Changing a nanobody against a glutaredoxin-like domain

The target is a glutaredoxin-like domain from Cellulomonadaceae: MTENAARVVLYGRDGCHLCEVARDVVADVCARTDTRWVETDVDTDPALADEHGEFVPVVTVDGVRRAVYTVDPVRLEKALRRGQPGGTDDRRGVTQ

The starting nanobody, numbered sequentially along its chain like the target, is: EVQLVESGGGLVQAGGSLRLSCVASGITRPSPQMAWYRQPPGNERDWVATIAGGLTVYADSVKGRFTVSRDNAKNTLYLQMNSLEPEDTATYYCWDNRHRIWGQGTLVTVSS

Predicted complex (target, then binder):
């Protein structure tokens, strides 16, 4: 596992306006917290479509589902700042 | 085969109301997330409203005037449009998230 793995995943789908709204919120919050994130189209993998497709947009932070349908930027930012590198001891990977 | 058919469009005076319907056929259970979009003449398709589980969300331009709802027993999505303005003139499309399909549209013309 690399320390460069994105902490935040936005699961979305083409044709999903709520996914577009969530993307804007996630991008803004992650930029302000210096957090890496990725967006994943659930329809590229049948397992992702089965797990998340009915609930898109889905946002996970460190593998934990934190938002479905809408993203509260205040709550997302609080969750991210708790886990920032150098801010707590709960970071994953090789750092101490 | 899953199909969506919109109806209820027509010509209406500014300030008037219309109710659009979108009937889904060929499905075994209701889709949790459905939406309305509209395409004004000569413009791109714009999002109008989404119903997702118990959540309803609206574009700013229609908040307070439009209401999305559904009747799962009839596999029908509704859009109640009140206080219509000429800028609401468009072809209105229904979208189903589960099946990733669009209807063929229903034309709404709002005259001033």
């Amino acid at each position: 596992m690399t320390e460069n793995a994105a902490r935040v995943v936005l699961y979305g789908r083409d044709g999903c306006h709520l996914c577009e709204v969530a993307r804007d919120v996630v991008a803004d919050v992650c930029a302000r917290t210096d957090t890496r994130w990725v967006e994943t189209d659930v329809d590229t993998d049948p397992a992702l479509a089965d797990e998340h497709g009915e609930f898109v947009p889905v946002v996970t932070v460190d593998g934990v589902r934190r938002a479905v349908y809408t993203v509260d930027p205040v709550r997302l930012e609080k969750a991210l700042r708790r886990g920032q590198p150098g801010g707590t001891d709960d970071r994953r990977g090789v750092t101490q | 085969e899953v199909q969506l058919v919109e109806s209820g469009g027509g010509l209406v005076q500014a300030g008037g109301s219309l109710r659009l319907s979108c009937v889904a056929s060929g499905i075994t259970r209701p889709s949790p997330q459905m939406a309305w979009y509209r395409q004004p003449p000569g413009n791109e398709r714009d999002w109008v409203a989404t119903i997702a589980g118990g959540l309803t969300v609206y574009a700013d331009s229609v908040k307070g005037r439009f209401t999305v709802s559904r009747d799962n027993a009839k596999n029908t999505l509704y859009l109640q449009m009140n206080s219509l303005e000429p800028e609401d003139t468009a072809t209105y499309y229904c979208w189903d998230n589960r099946h990733r399909i669009w209807g063929q549209g229903t034309l709404v013309t709002v005259s001033s």

All structures here are computed, so every effect on binding is a prediction rather than a measurement.

Design 1. L55D+W95Y+N97P ranks worse than the start, which remains the working design. In CDR3, N97 hydrogen-bonds to target R13 and the backbone of target G53, while W95 rests against target G15 and C16. Proline cannot donate those bonds, and tyrosine only grazes G15. Framework Y37 also loses its bond to the G15 backbone, and D55 in CDR2 merely brushes target T70.

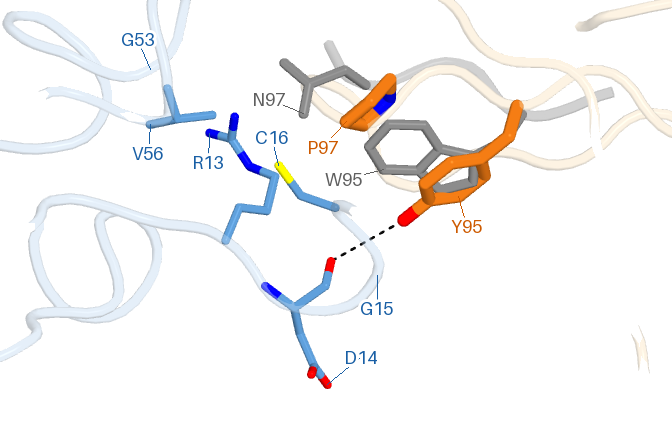
N97P and W95Y near target R13, G15, C16 and G53, with old side chains gray, new ones orange and target residues blue. Only one of the repeated predictions is pictured each time, with dashes for its possible hydrogen bonds; some don't hold up in repeat predictions, and the text doesn't count them.

Design 2. P32S+T50V+A52S scores far below the working design. The original residues meet target E54, L18 and Y69, respectively, from CDR1 and CDR2. The variant cannot be placed reliably on the target, so its contacts offer no explanation.

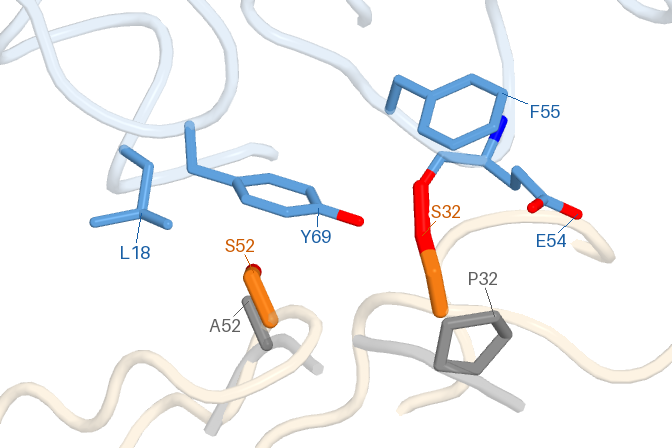
P32S and A52S near target L18, E54 and Y69.

Design 3. With P32W+T50S+A52K, predicted affinity falls. W32 extends from target E54 to Y69, and K52 reaches both Y69 and L18, but the smaller S50 nearly loses L18. In CDR3, R98 and R100 fit less closely against target E54 and D43. Added bulk may disturb the fit elsewhere, though no swap can be singled out.

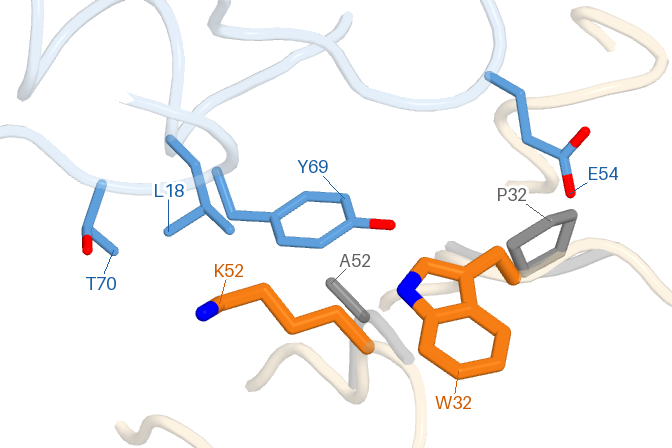
A52K and P32W near target L18, E54 and Y69.

Design 4. A52S+L55I+N97I ranks worse. S52 keeps contact with target Y69, and I55 settles against that ring. I97 trades asparagine's hydrogen bonds for contact with target C16. The whole binder shifts, and R98 and R100 lose close contact with target E54 and R13, which may outweigh the gains.

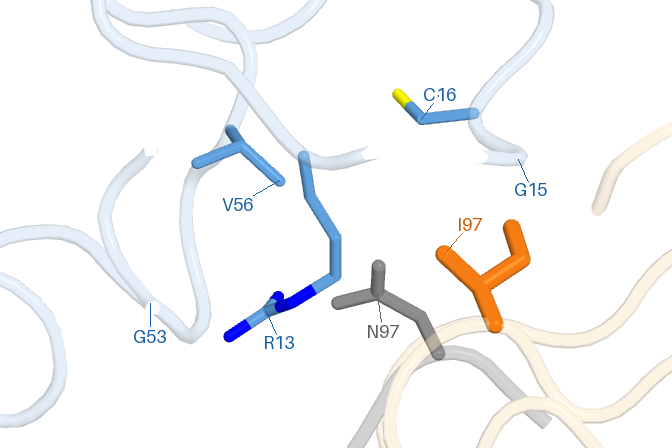
N97I near target R13, G15, C16 and G53.

Design 5. R29S+P32D+R100L scores about level with the working design, which stays. The salt bridges from R29 to target E54 and from R100 to target D43 disappear. However, D32 hydrogen-bonds to target Y69, and L100 lies against target R13 without arginine's repelling positive charge. Gains and losses may cancel.

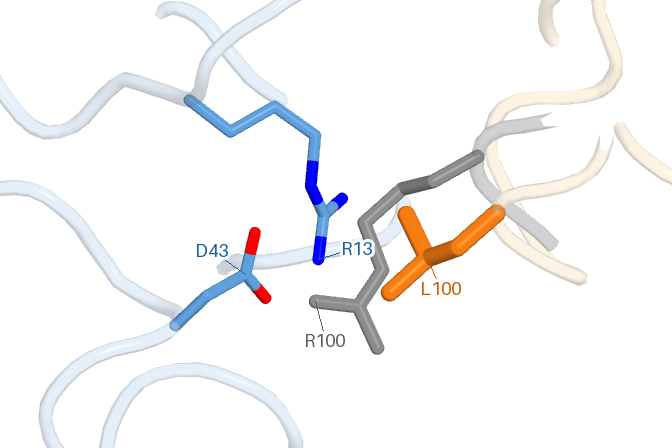
R100L beside target R13 and D43.

Design 6. V57L leaves predicted affinity essentially unchanged and is not kept. This CDR2 valine sits against L18 on a target helix, and leucine keeps that contact while also reaching target T70. There appears to be room for a larger nonpolar residue, though an extra contact need not bring a benefit.

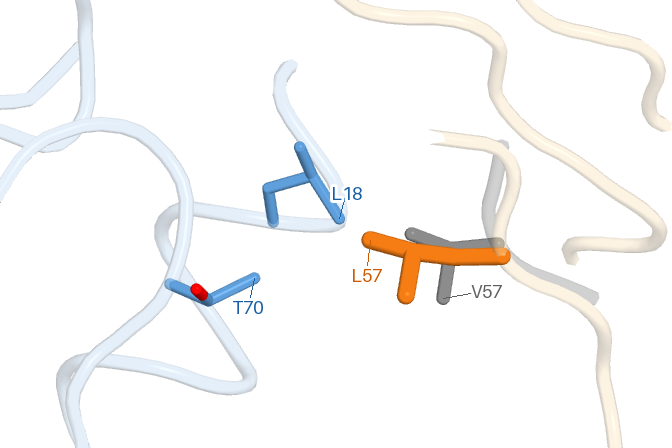
V57L beside target L18 and T70.

Design 7. L55P+V57A+R98L is a poorer predicted binder. P55 has no lasting hold on the target, and A57 hardly reaches target L18. L98 stays against target E54 but cannot form arginine's salt bridge, while neighboring N97 loses hydrogen bonds to target R13 and G53. Thinner contact in both CDR2 and CDR3 plausibly contributes.

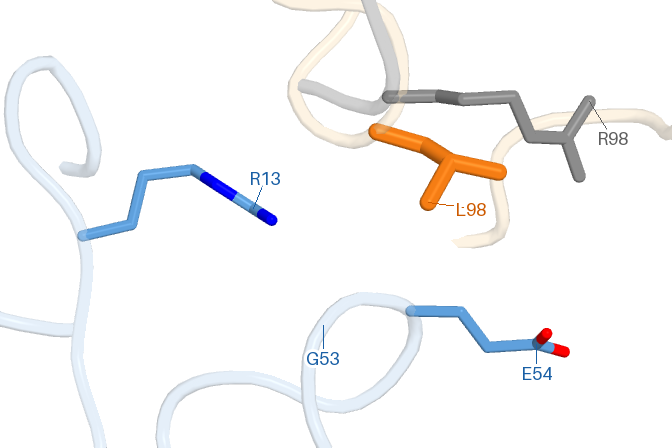
R98L near target R13, G53 and E54.

Design 8. A52G+L55Y+R100F ranks far worse. The swaps remove the methyl group facing target Y69, put a ring in place of the leucine that skims Y69 and T70, and take away the charge paired with target D43. No dependable binding arrangement emerges, leaving the cause unresolved.

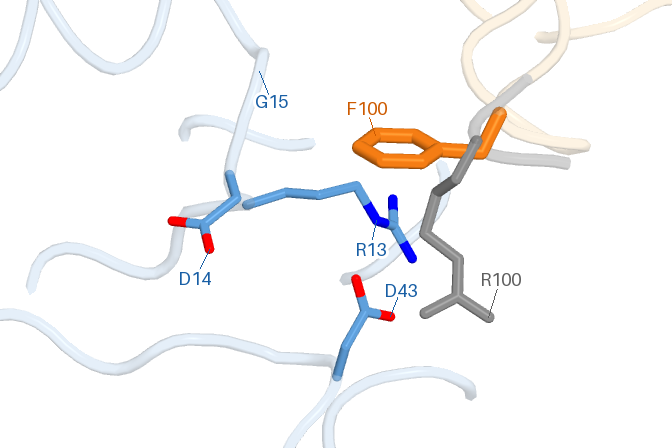
R100F near target R13, D14 and D43.

Design 9. R29K ranks about the same, so the start is still the working design. Lysine retains the positive charge, yet arginine's salt bridge to target E54 gives way to no persistent contact. Together with design 5, this suggests that this CDR1 bridge contributes little.

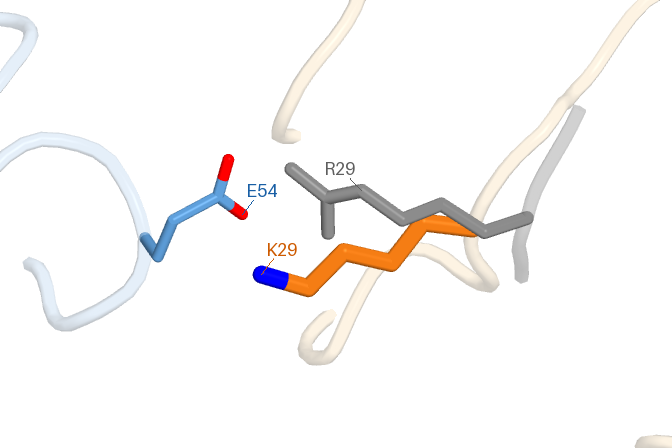
R29K near target E54.

Design 10. With A52V+V57F+N97L, predicted affinity rises, and this becomes the working design. V52 stays against target Y69, while F57 spans target L18 and T70. L97 gives up asparagine's hydrogen bonds and nestles against target R13, G15 and C16. W95 takes over from Y37 in bonding to the G15 backbone, and R100 no longer sits close to the like charge of R13. Fuller nonpolar contact may repay the lost bonds, but the credit belongs to the combination.

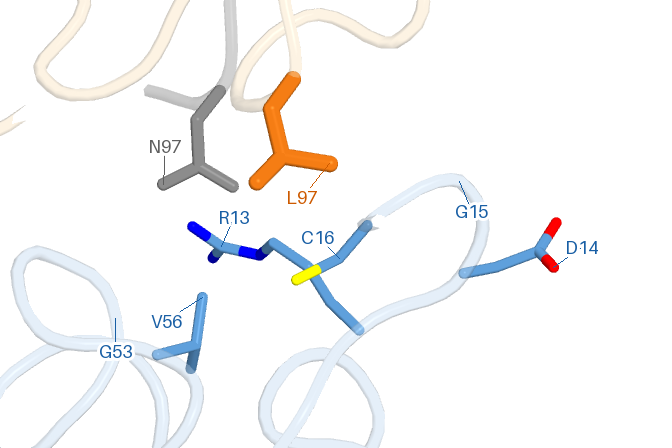
N97L near target R13, G15, C16 and G53.

Design 11. F57M+R98P+R100S scores far below the new working design. It removes the ring covering target L18 and T70, along with the salt bridges to target E54 and D43. Proline may also constrain CDR3, but the modeled placement is too uncertain to show what matters.

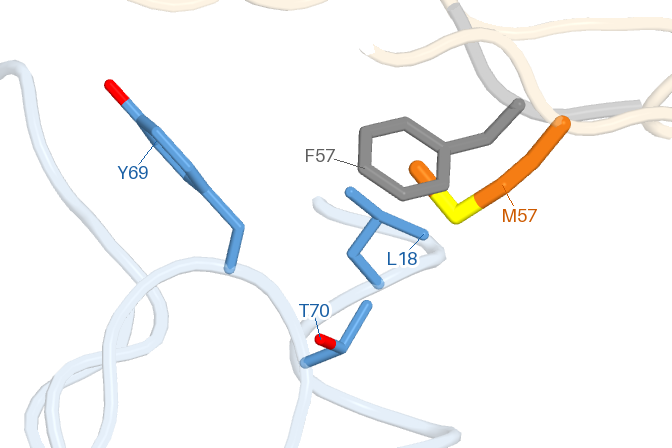
F57M near target L18, Y69 and T70.

Design 12. R29K+L55F+R98G is a better predicted binder and takes over as the working design. L55 only skims target Y69, whereas F55 lies against it, a suitable pairing of aromatic rings. Position 29 touches target E54 lightly before and after, and G98 abandons the salt bridge to E54. The new ring is a plausible source of the gain, although glycine's flexibility could also help.

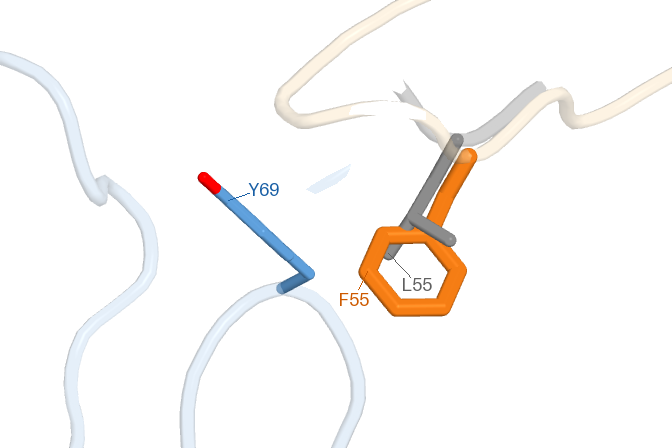
Binder swap L55F beside target Y69.

Design 13. R100N ranks worse. Neutral asparagine replaces the salt bridge to target D43 with a hydrogen bond and leans on target R13. The effects spread: W95 rearranges its contacts, P32 slips off target E54, and binder F55 leaves target Y69. Charge pairing at position 100 may help hold this arrangement in place.

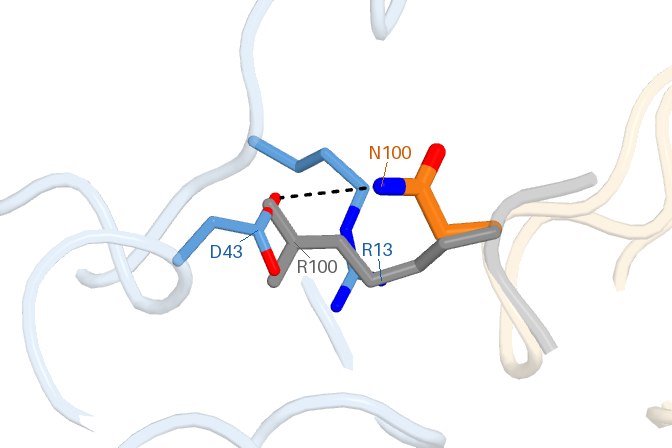
R100N near target R13 and D43, with the old binder laid onto the new pose.

Design 14. R100K scores above the working design and replaces it. Lysine preserves the salt bridge to target D43, with no other evident change in contacts. Its slimmer tip might suit the site better, but the contacts themselves do not explain the gain.

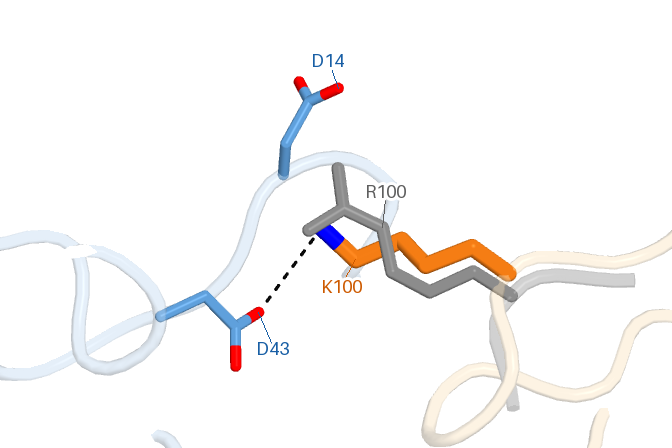
R100K near target D14 and D43.

Design 15. With L97Y, predicted affinity falls sharply. Tyrosine keeps contact with target G15 and C16 and adds a hydrogen bond to the backbone of target H17. It loses target R13, however, and W95 no longer rests against G15. The large ring probably fits this loop less well than leucine, despite the new bond.

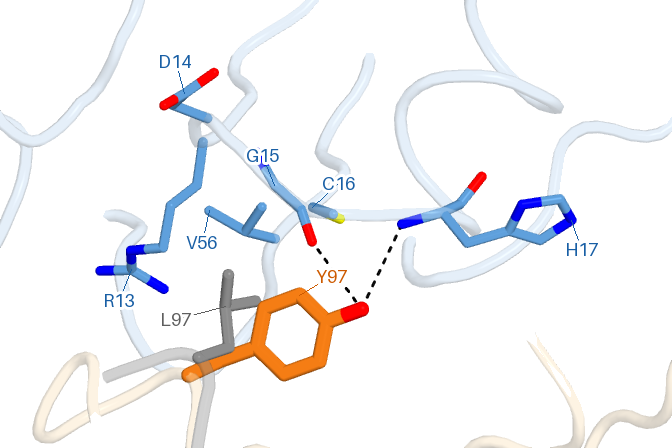
L97Y near target R13, G15, C16 and H17.

Design 16. F55L+F57R+K100Y ranks far worse. L55 makes only glancing contact with target Y69 and T70. R57 brings a charge beside nonpolar target L18 and loses T70, while Y100 trades the salt bridge to target D43 for contact with target D14. All these sites change together, so their shares of the loss are unknown.

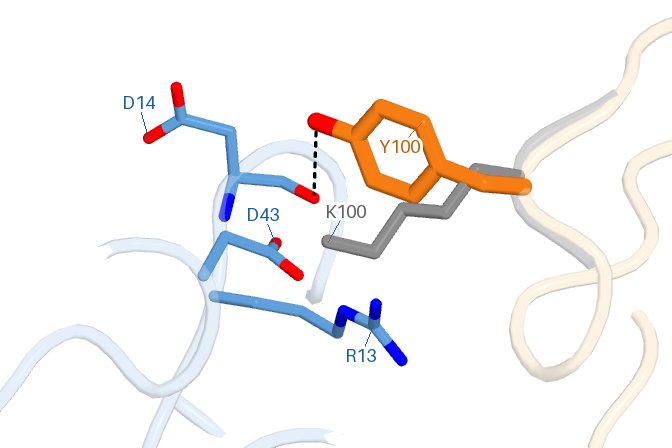
K100Y near target R13, D14 and D43, with the old binder laid onto the new pose.

Design 17. F55D is a poorer predicted binder. The short, charged aspartate scarcely reaches target Y69, where phenylalanine offers a broad nonpolar face. This single swap supports the idea that the ring contact contributes to the gain in design 12.

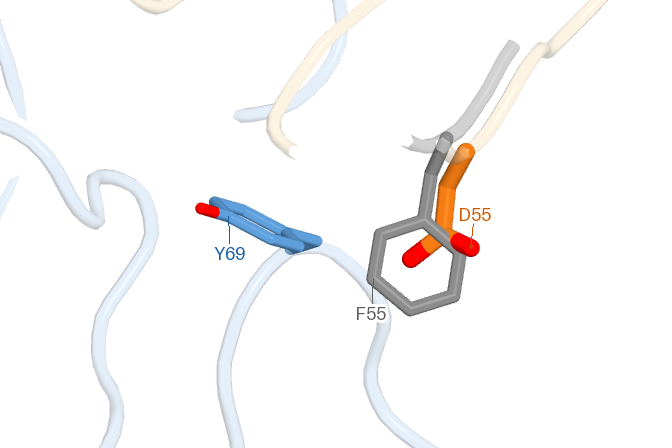
Binder swap F55D beside target Y69.

The best overall is design 14, which carries R29K+A52V+L55F+V57F+N97L+R98G+R100K and ranks far better than the start, with a confidently modeled interface. Its sequence is: EVQLVESGGGLVQAGGSLRLSCVASGITKPSPQMAWYRQPPGNERDWVATIVGGFTFYADSVKGRFTVSRDNAKNTLYLQMNSLEPEDTATYYCWDLGHKIWGQGTLVTVSS

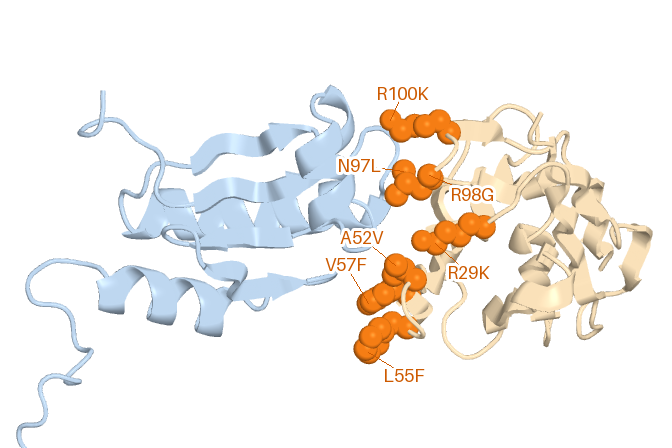
The final complex, with the target pale blue, the binder pale orange and side chains that differ from the start as orange spheres.

For this target, the predictions favor nonpolar cover from CDR2: V52 and F55 against target Y69, and F57 across target L18 and T70. In CDR3, they favor a medium-sized aliphatic residue, L97, against the target's R13, G15 and C16, with W95 alongside bonding to the G15 backbone. Position 100 does best with a positive charge facing target D43, and lysine ranks above arginine. The support is most direct at positions 55, 97 and 100, where single swaps are compared.

Retained binder residues complete the interface: P32 against target E54, Q33 bonding to the backbone of target V56, W47 against target H17 and T50 against target L18. Their individual contributions are untested. Salt bridges to E54 seem dispensable, although K29 forms one in the final model.

The predictions argue against aspartate at binder position 55, tyrosine at 97 and asparagine at 100. They also caution against stripping several contacts at once, or counting on a new hydrogen bond when it comes at the expense of the surrounding fit.